Redesigning a nanobody against an HMA domain

The target is an HMA (heavy-metal-associated) domain-containing protein from Alphaproteobacteria, possibly just one domain of it.

Target sequence: MAASAEPLTYALKVDGLACPFCTFGIEKQLGKIDGVDKLTTDLDSGVVLMTMKDGILLDKTKAEKAVEQAGFTLRGLEQVKTPASNVIEK

Starting nanobody: QVQLVESGGGLVQAGGSLRLSCAASGISPGYSGRAWYRQDPGKQRALVARIFGSIFIIYDDSVKGRFTISRDNAKNTVHLQMNSLKPEDTAVYYCNAYDFGSSEDYWGQGTQVTVSS

Folding the sequences together gives this model.
Amino acid sequence: MAASAEPLTYALKVDGLACPFCTFGIEKQLGKIDGVDKLTTDLDSGVVLMTMKDGILLDKTKAEKAVEQAGFTLRGLEQVKTPASNVIEK
Amino acid sequence: QVQLVESGGGLVQAGGSLRLSCAASGISPGYSGRAWYRQDPGKQRALVARIFGSIFIIYDDSVKGRFTISRDNAKNTVHLQMNSLKPEDTAVYYCNAYDFGSSEDYWGQGTQVTVSS
């Protein structure tokens, strides 16, 4: 596993995020994963953006289990290629 | 059966603007991320801008403040507004869609952008 100076970011597509309070449950379970730095949930699209601390990779199996424990289904996961100093805007 | 078709490229003077468009078919906007990449001769494709969900956008540092990615889910299109163009922006630009369900990337055929000094 290569050491990285940059945080790695993952986009998780989660089915079942249909209620205004779903954010609490999904972020609580994902937040238990070692190395999580930041979580942001887009309820309109069902995408959770998950930033890891520098050099830490997200284990897909752990992500899937956390999503399942929150009562939802992980449909897929993409590691977002992050150029140096990029900032997610909107 | 997924198709991505780019348009809007061309030749423009430095400081000018272009608007790239990408029409998608065979892939759901709700289950795919969208991006623009560029490719220089002899190099690998590099991310220019990515949009996924309704609120998550990433730009390469070299284009921040000059380029804007947007999507129209009703038309299944994605756009790249390219302002304040520089000769260094000259490249072939590719539309990308990532299907979360299949974990597959899909690519268009590319559109040439040439910026003259």
């Amino acid at each position: 596993m290569a050491a990285s100076a940059e945080p790695l970011t993952y986009a998780l597509k989660v089915d079942g995020l249909a209620c205004p309070f779903c954010t609490f449950g999904i972020e609580k379970q994902l937040g238990k994963i070692d190395g999580v730095d930041k979580l942001t949930t887009d309820l309109d699209s069902g995408v959770v953006l998950m930033t890891m601390k520098d050099g830490i990779l997200l284990d897909k199996t752990k992500a899937e289990k956390a999503v399942e424990q929150a009562g939802f289904t992980l449909r897929g996961l993409e590691q977002v290629k992050t150029p140096a100093s990029n900032v997610i805007e909107k | 059966q997924v198709q991505l078709v780019e348009s809007g490229g061309g030749l423009v003077q430095a400081g000018g603007s272009l608007r790239l468009s990408c029409a998608a078919s065979g892939i759901s906007p709700g289950y795919s991320g969208r991006a623009w990449y560029r490719q220089d001769p002899g190099k690998q494709r590099a991310l220019v801008a990515r949009i996924f969900g309704s609120i998550f956008i990433i730009y390469d540092d070299s284009v921040k403040g000059r380029f804007t990615i947007s999507r129209d889910n009703a038309k299944n299109t994605v756009h790249l507004q390219m302002n304040s163009l520089k000769p260094e922006d000259t490249a072939v630009y590719y539309c990308n869609a990532y299907d979360f369900g299949s974990s597959e990337d899909y690519w268009g055929q590319g559109t040439q952008v040439t910026v003259s000094s």

The site spans a face of beta strands, neighboring loops and the C-terminal tail, mixing nonpolar side chains such as Ala11, Val47 and Leu49 with charged ones such as Lys13, Asp42 and Glu78. All structures and binding changes here come from a model's prediction of each variant's interface, not from measurement. Numbering is sequential along each chain rather than by an antibody scheme. Mutations are always in the nanobody, and each trial is compared with the template, the best design so far.

1. Q: Tyr31 in CDR1 rests on target Lys13 and hydrogen-bonds to Asp15, while Phe52 in CDR2 covers target Ala11, Leu49 and Val80. What do Tyr31Thr and Phe52Arg do? A: The pair is computed to be strongly unfavorable, and the template stays. The model cannot place this variant reliably. Threonine may be too short to replace the ring, and arginine brings charge to a nonpolar patch.

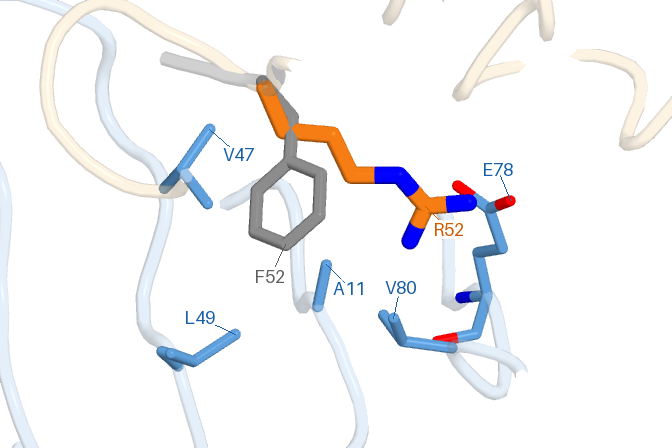
Phe52Arg, laid onto the template's pose, near target Ala11, Leu49 and Val80, with the old side chain gray, the new orange and target residues blue. These views use one predicted model apiece and draw its polar contacts as dashes; the text goes by what most predictions agree on, which may be fewer bonds.

2. Q: Phe52 and its CDR2 neighbor Ile58 both touch target Val80. What follows from Phe52Tyr with Ile58Leu? A: The modelled interaction gets much stronger, and this becomes the template. Tyr52 keeps target Ala11 and Val80 and adds a hydrogen bond to Glu78, while Leu58 still meets Val80. A ring with a polar tip plausibly suits a nonpolar patch bordered by an acid, though leucine may contribute too.

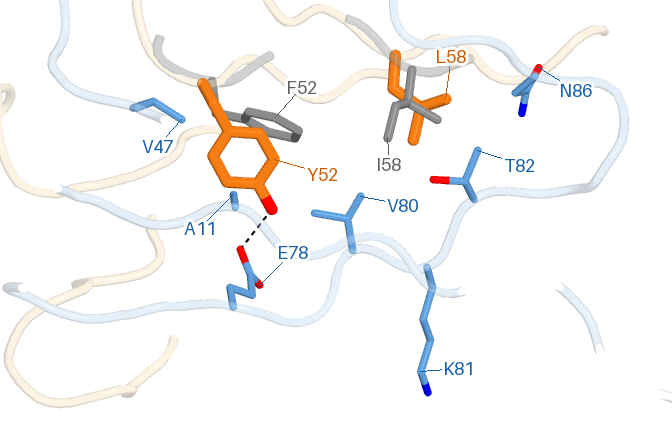
Phe52Tyr and Ile58Leu with target Ala11, Glu78 and Val80.

3. Q: Ile57 in CDR2 has no lasting contact, and Gly101 in CDR3 grazes target Arg75. How do Ile57Lys and Gly101Asp fare? A: They are computed to be unfavorable and are dropped. Lys57 forms a salt bridge with target Glu89, and Asp101 with Arg75, but nanobody Tyr31 loses its hold on target Asp15. Exposed charge pairs may gain too little over contact with water to repay that loss.

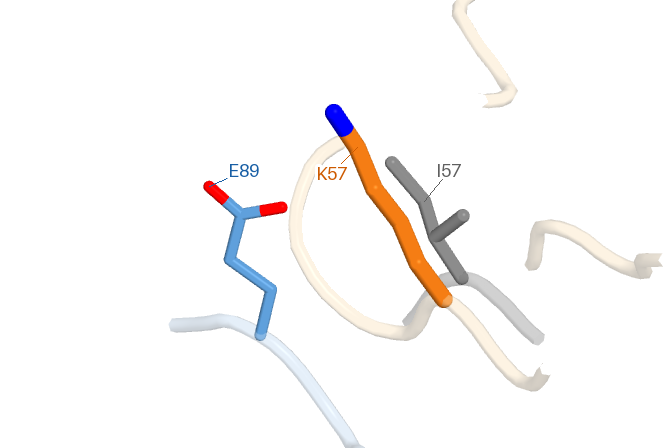
Ile57Lys beside target Glu89.

4. Q: Gly30 in CDR1 now only brushes target Lys13, and Phe56 in CDR2 lies across target Thr40, Thr41, Asp42, Val47 and Leu49. What about Gly30Asp and Phe56Leu? A: The modelled interaction gets stronger, and both enter the template. Asp30 bonds to target Lys13 through its backbone. Leu56 keeps most of the ring's packing, and the backbones of nanobody residues 53, 55 and 56 gain hydrogen bonds to target Asp42, while Ser54 reaches Asp44. The smaller leucine may let the loop settle against these acids.

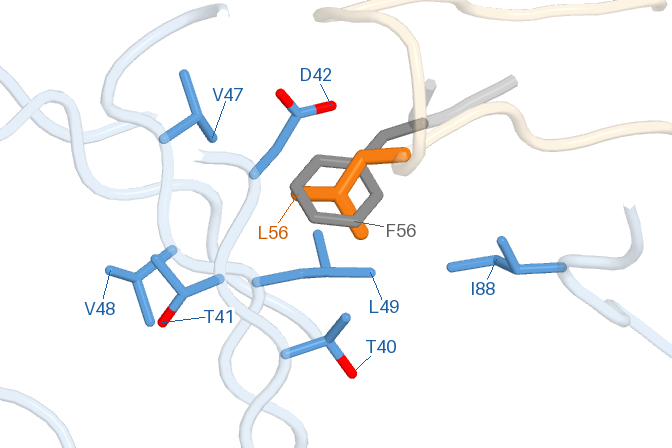
Phe56Leu among target Thr40, Asp42, Val47 and Leu49.

5. Q: Arg34 in CDR1 makes no consistent contact, and Ser103 in CDR3 skims target Leu77. What happens with Arg34Met and Ser103Asp? A: The modelled interaction gets much weaker, so neither is kept. Neither new residue gains a partner, yet nanobody Gly53 and Ser54 lose hydrogen bonds to target Asp42, and Ser54 also to Asp44. The mutated residues' own contacts do not explain this.

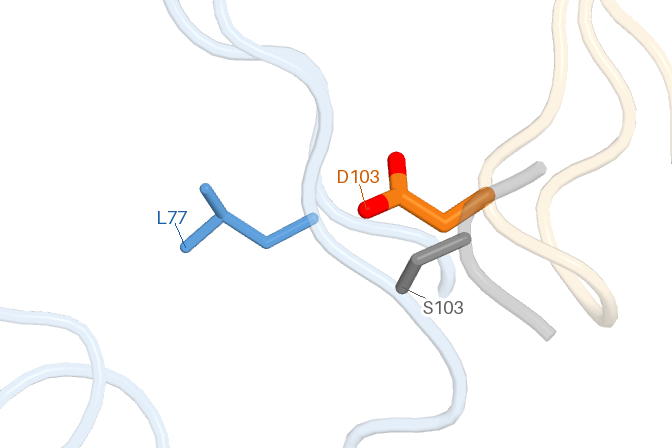
Ser103Asp near target Leu77.

6. Q: In CDR2, Ser54 hydrogen-bonds to target Asp42 and Asp44, and Ile55 both bonds to and leans on Asp42. What comes of Ser54Gly with Ile55Val? A: The result is computed to be unfavorable, leaving the template in place. Val55 still leans on target Asp42, but residues 53 to 55 of the nanobody lose their bonds to it. Glycine has no hydroxyl to offer Asp44 and may also loosen the turn.

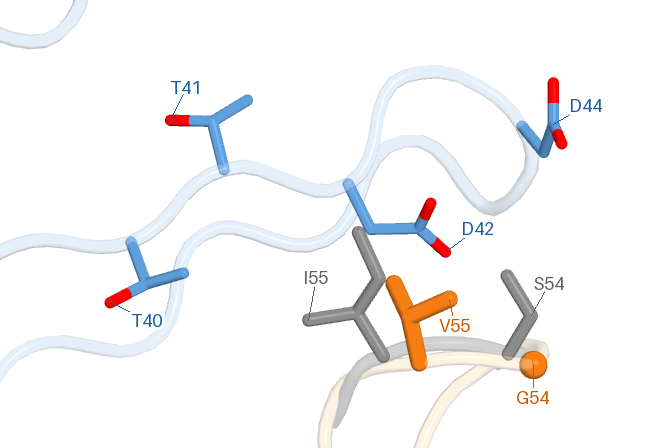
Ser54Gly and Ile55Val beside target Asp42 and Asp44.

7. Q: Asp30 bonds through its backbone to target Lys13, and Phe100 in CDR3 sits among target Ala11, Lys13, Val47, Gly76 and Leu77. What is the effect of Asp30Ala and Phe100Leu? A: It is computed to be highly unfavorable, and both are discarded. No dependable binding arrangement emerges. Leucine may fill the ring's broad seat poorly, and alanine removes an acid near target Lys13; either could matter.

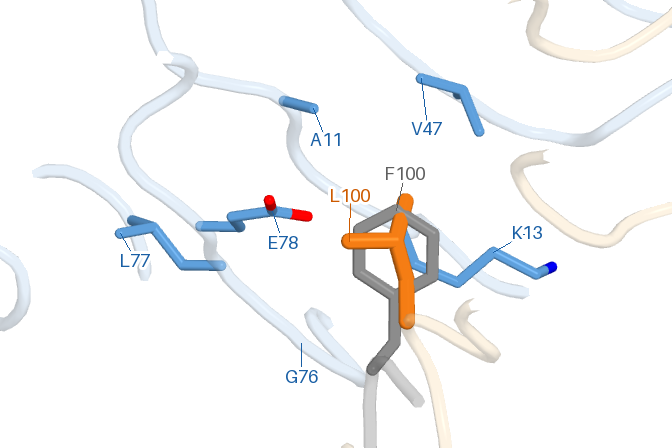
Phe100Leu with target Ala11, Lys13, Val47, Gly76 and Leu77.

8. Q: Ser28 in CDR1 has no regular partner, and Gly101 scarcely reaches target Arg75. Where do Ser28Asp and Gly101Leu lead? A: This pair is computed to be favorable and joins the template. Asp28 still lacks a partner, whereas Leu101 lies against target Arg75. Arginine has a hydrocarbon stem that leucine can cover, a likely source of the gain, although an indirect effect of Asp28 remains possible.

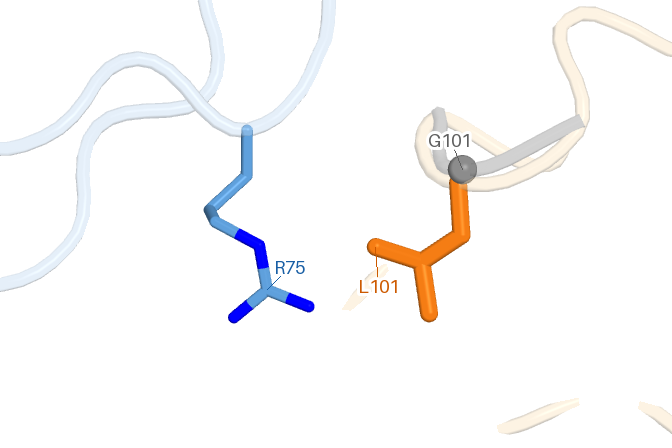
Gly101Leu beside target Arg75.

9. Q: Gly53 and Ser54 both bond through their backbones to target Asp42, and Ser54 also bonds to Asp44. How does the model respond to Gly53Leu with Ser54Gly? A: The modelled interaction gets far weaker, and the template holds. Leu53 meets target Ser45, but the bonds from both positions vanish, as does that from nanobody Ile55 to target Asp42. The turn may need glycine's small size or backbone freedom at 53.

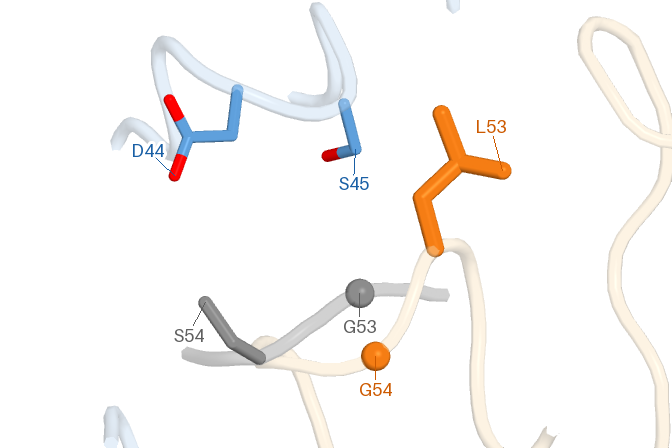
Gly53Leu and Ser54Gly near target Asp44 and Ser45, with the old binder laid onto the new pose.

10. Q: Gly53 bonds to target Asp42, while Leu58 now lightly touches target Val80 and Ala84. What if Gly53Leu is paired with Leu58Asn? A: The combination is computed to be very unfavorable and is set aside. The model finds no trustworthy placement. Leucine at 53 may again disturb the turn, but asparagine also puts a polar group beside nonpolar residues.

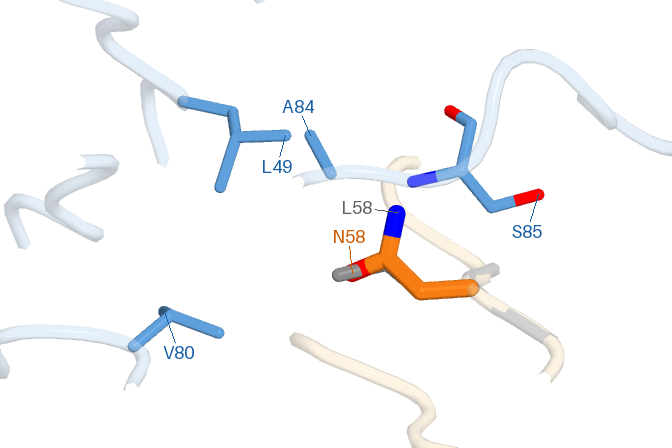
Leu58Asn, laid onto the template's pose, near target Leu49, Val80 and Ala84.

11. Q: Ile55 rests on and bonds to target Asp42, and Tyr98 in CDR3 lies along target Leu77 and Glu78, hydrogen-bonding to the Leu77 backbone. What do Ile55Leu and Tyr98Lys bring? A: The modelled interaction gets sharply weaker, so the template is unchanged. How this variant would sit is uncertain. Lysine could in principle pair with target Glu78, but it lacks tyrosine's flat face and hydroxyl, probably a greater change than swapping leucine for isoleucine.

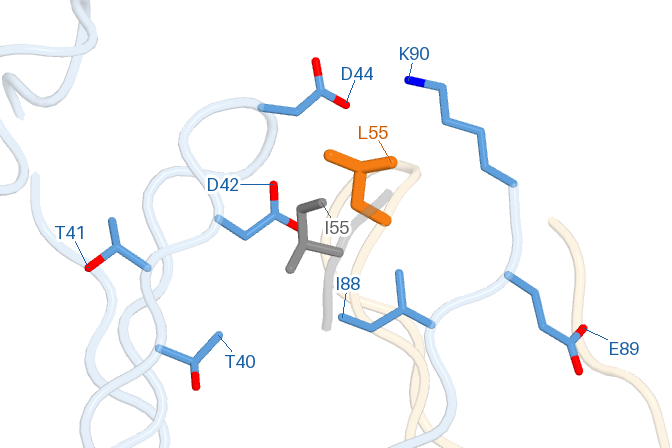
Ile55Leu near target Thr40, Asp42 and Asp44.

12. Q: Asp30 has its backbone bond to target Lys13, and Ser103 hardly touches target Leu77. How do Asp30Pro and Ser103Glu compare? A: They are computed to be strongly unfavorable and go no further. Pro30 keeps the bond, and Glu103 gains a salt bridge to target Lys60, packing on Gly76 and a hydrogen bond to the Leu77 backbone. However, nanobody residues 53 to 55 let go of their backbone bonds to target Asp42, which may outweigh those gains.

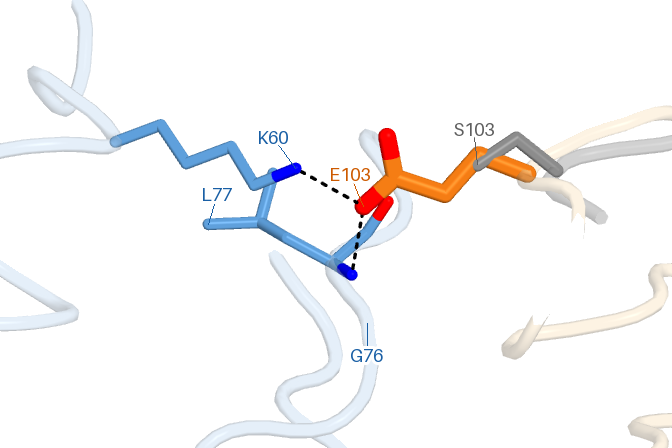
Ser103Glu with target Lys60, Gly76 and Leu77.

13. Q: Leu56 covers target Thr40, Asp42, Val47 and Leu49, and Phe100 also reaches Val47 from its seat by Ala11. What results from Leu56Met and Phe100Trp? A: The modelled interaction gets much weaker, and neither is adopted. Met56 keeps leucine's contacts and adds target Thr41, while Trp100 trades Val47 for Glu78. Nanobody Gly53 loses its bond to target Asp42. The larger ring may fit less well, but these modest changes hardly explain so large a drop.

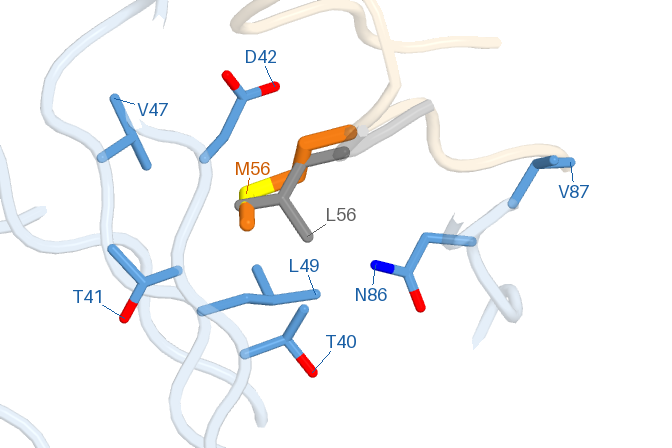
Leu56Met among target Thr40, Thr41, Asp42, Val47 and Leu49.

14. Q: Leu56 packs by target Val47 and bonds to Asp42, and Leu101 covers target Arg75. What happens when Leu56Phe and Leu101Gly restore the starting residues? A: The reversal is computed to be unfavorable, so both leucines stay. Phe56 packs broadly, but it and nanobody Gly53 and Ser54 lose backbone bonds to target Asp42, and Gly101 leaves Arg75 largely uncovered. This fits trials 4 and 8 without showing which leucine matters more.

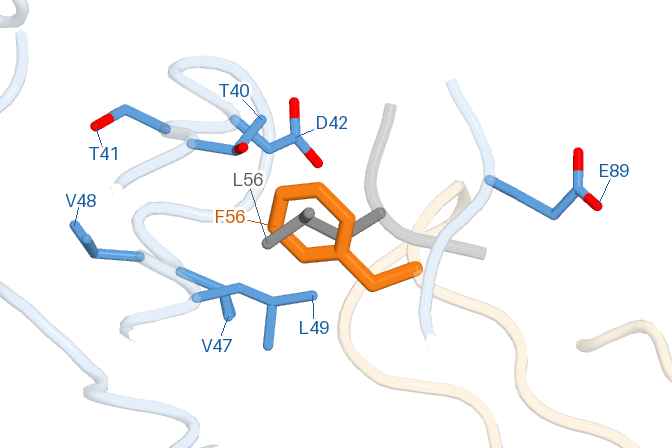
Leu56Phe with target Thr40, Asp42, Val47 and Leu49.

15. Q: Arg50 in CDR2 forms a salt bridge with target Glu78, and Ser54 bonds to target Asp42 and Asp44. What do Arg50Asn and Ser54Tyr change? A: The modelled interaction gets weaker, and the template stands. The nanobody shifts, leaving Asn50 just in reach of target Val80 and Lys81, and Tyr54 of Asp42. Neutral asparagine cannot make the salt bridge, and tyrosine probably carries its hydroxyl too far out to replace serine's.

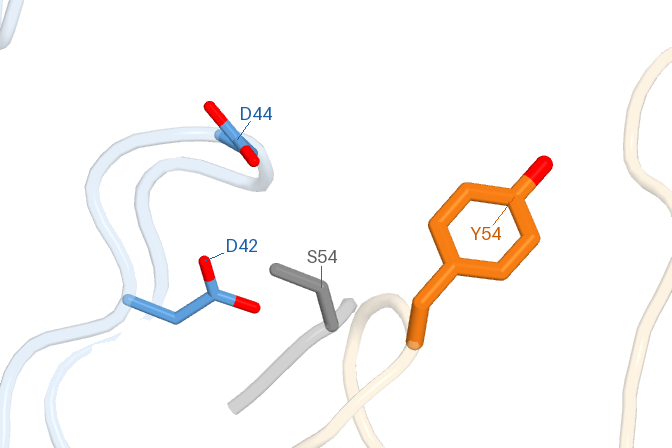
Ser54Tyr near target Asp42 and Asp44.

16. Q: Phe100 spans target Ala11, Lys13, Val47, Gly76 and Leu77, next to Leu101 on target Arg75. What follows from Phe100Tyr and Leu101Glu? A: Together they are computed to be highly unfavorable and are not retained. Glu101 forms a salt bridge with target Arg75, but Tyr100 keeps only Lys13 and Val47. The added hydroxyl may push the ring from its seat, and as in trial 3, pairing with Arg75 does not ensure a gain.

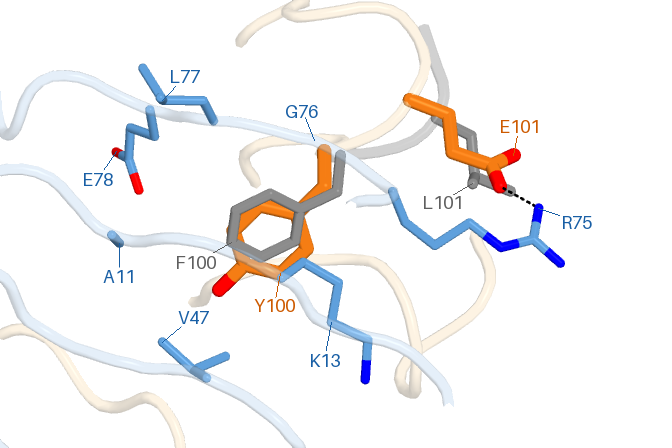
Phe100Tyr and Leu101Glu with target Ala11, Lys13, Val47 and Arg75.

17. Q: Tyr31 lies on target Lys13, Asp15 and Arg75 and bonds to Asp15, while Tyr98 holds target Leu77 and Glu78. How do Tyr31Glu and Tyr98His fare? A: The modelled interaction gets far weaker, so both tyrosines remain. Glu31 pairs with target Arg75 but sits near the like-charged Asp15. His98 keeps only target Glu78, apparently too short to bond to the Leu77 backbone. Repulsion and lost packing could both contribute.

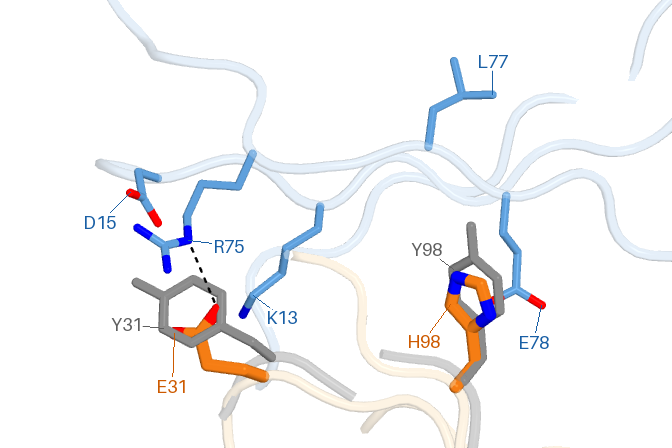
Tyr31Glu and Tyr98His with target Lys13, Asp15, Arg75, Leu77 and Glu78.

18. Q: Ile57 grazes target Val87, Ile88 and Glu89, and Phe100 sits between target Ala11 and Leu77. What comes of Ile57Gln with Phe100Tyr? A: The variant is computed to be very unfavorable, and the template stays. Gln57 gains a backbone-to-backbone hydrogen bond with target Ile88, but Tyr100 again loses Ala11 and Leu77. The repeat suggests that the hydroxyl is at fault, although it is never tested alone.

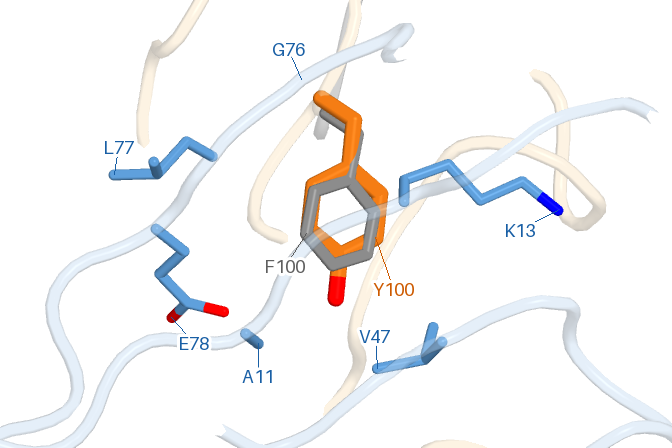
Phe100Tyr among target Ala11, Lys13, Val47, Gly76 and Leu77.

The best design is the template from trial 8, carrying Ser28Asp, Gly30Asp, Phe52Tyr, Phe56Leu, Ile58Leu and Gly101Leu. Its modelled interaction is much stronger than the starting nanobody's, and its interface is predicted with confidence.

Final nanobody: QVQLVESGGGLVQAGGSLRLSCAASGIDPDYSGRAWYRQDPGKQRALVARIYGSILILYDDSVKGRFTISRDNAKNTVHLQMNSLKPEDTAVYYCNAYDFLSSEDYWGQGTQVTVSS

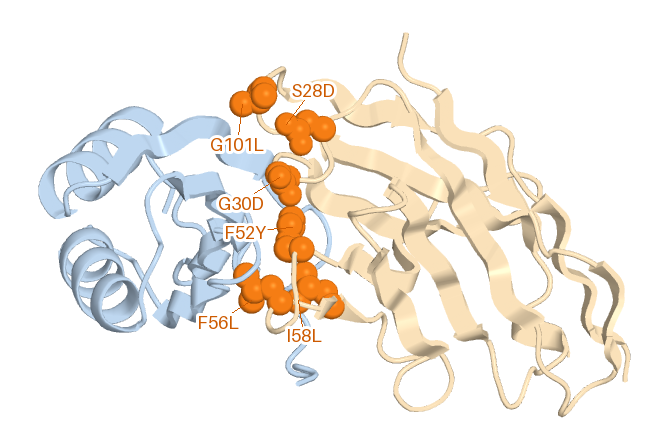
The final complex, with the target pale blue, the nanobody pale orange and side chains that differ from the start as orange spheres.

What does this target want from a binder? Since mutations come in pairs, each preference is an inference. In CDR2, the predictions favor a compact turn of Gly53, Ser54, Ile55 and Leu56 that offers backbone hydrogen bonds to target Asp42 and a small hydroxyl to Asp44, with the leucine covering Val47 and Leu49. Target Glu78 is served by a positive side chain at nanobody position 50 and a tyrosine at 52.

Elsewhere they favor aromatic and nonpolar packing: Tyr31 across target Lys13, Asp15 and Arg75, Tyr98 along target Leu77 and Glu78, an unmodified phenylalanine ring at 100 between target Ala11 and Leu77, and leucine at 101 against target Arg75. Asp30 is worth keeping beside target Lys13.

The predictions argue against bulk at nanobody positions 53 and 54, replacing the aromatic anchors with small or charged residues, and adding salt bridges at the expense of existing packing or the hydrogen bonds around target Asp42.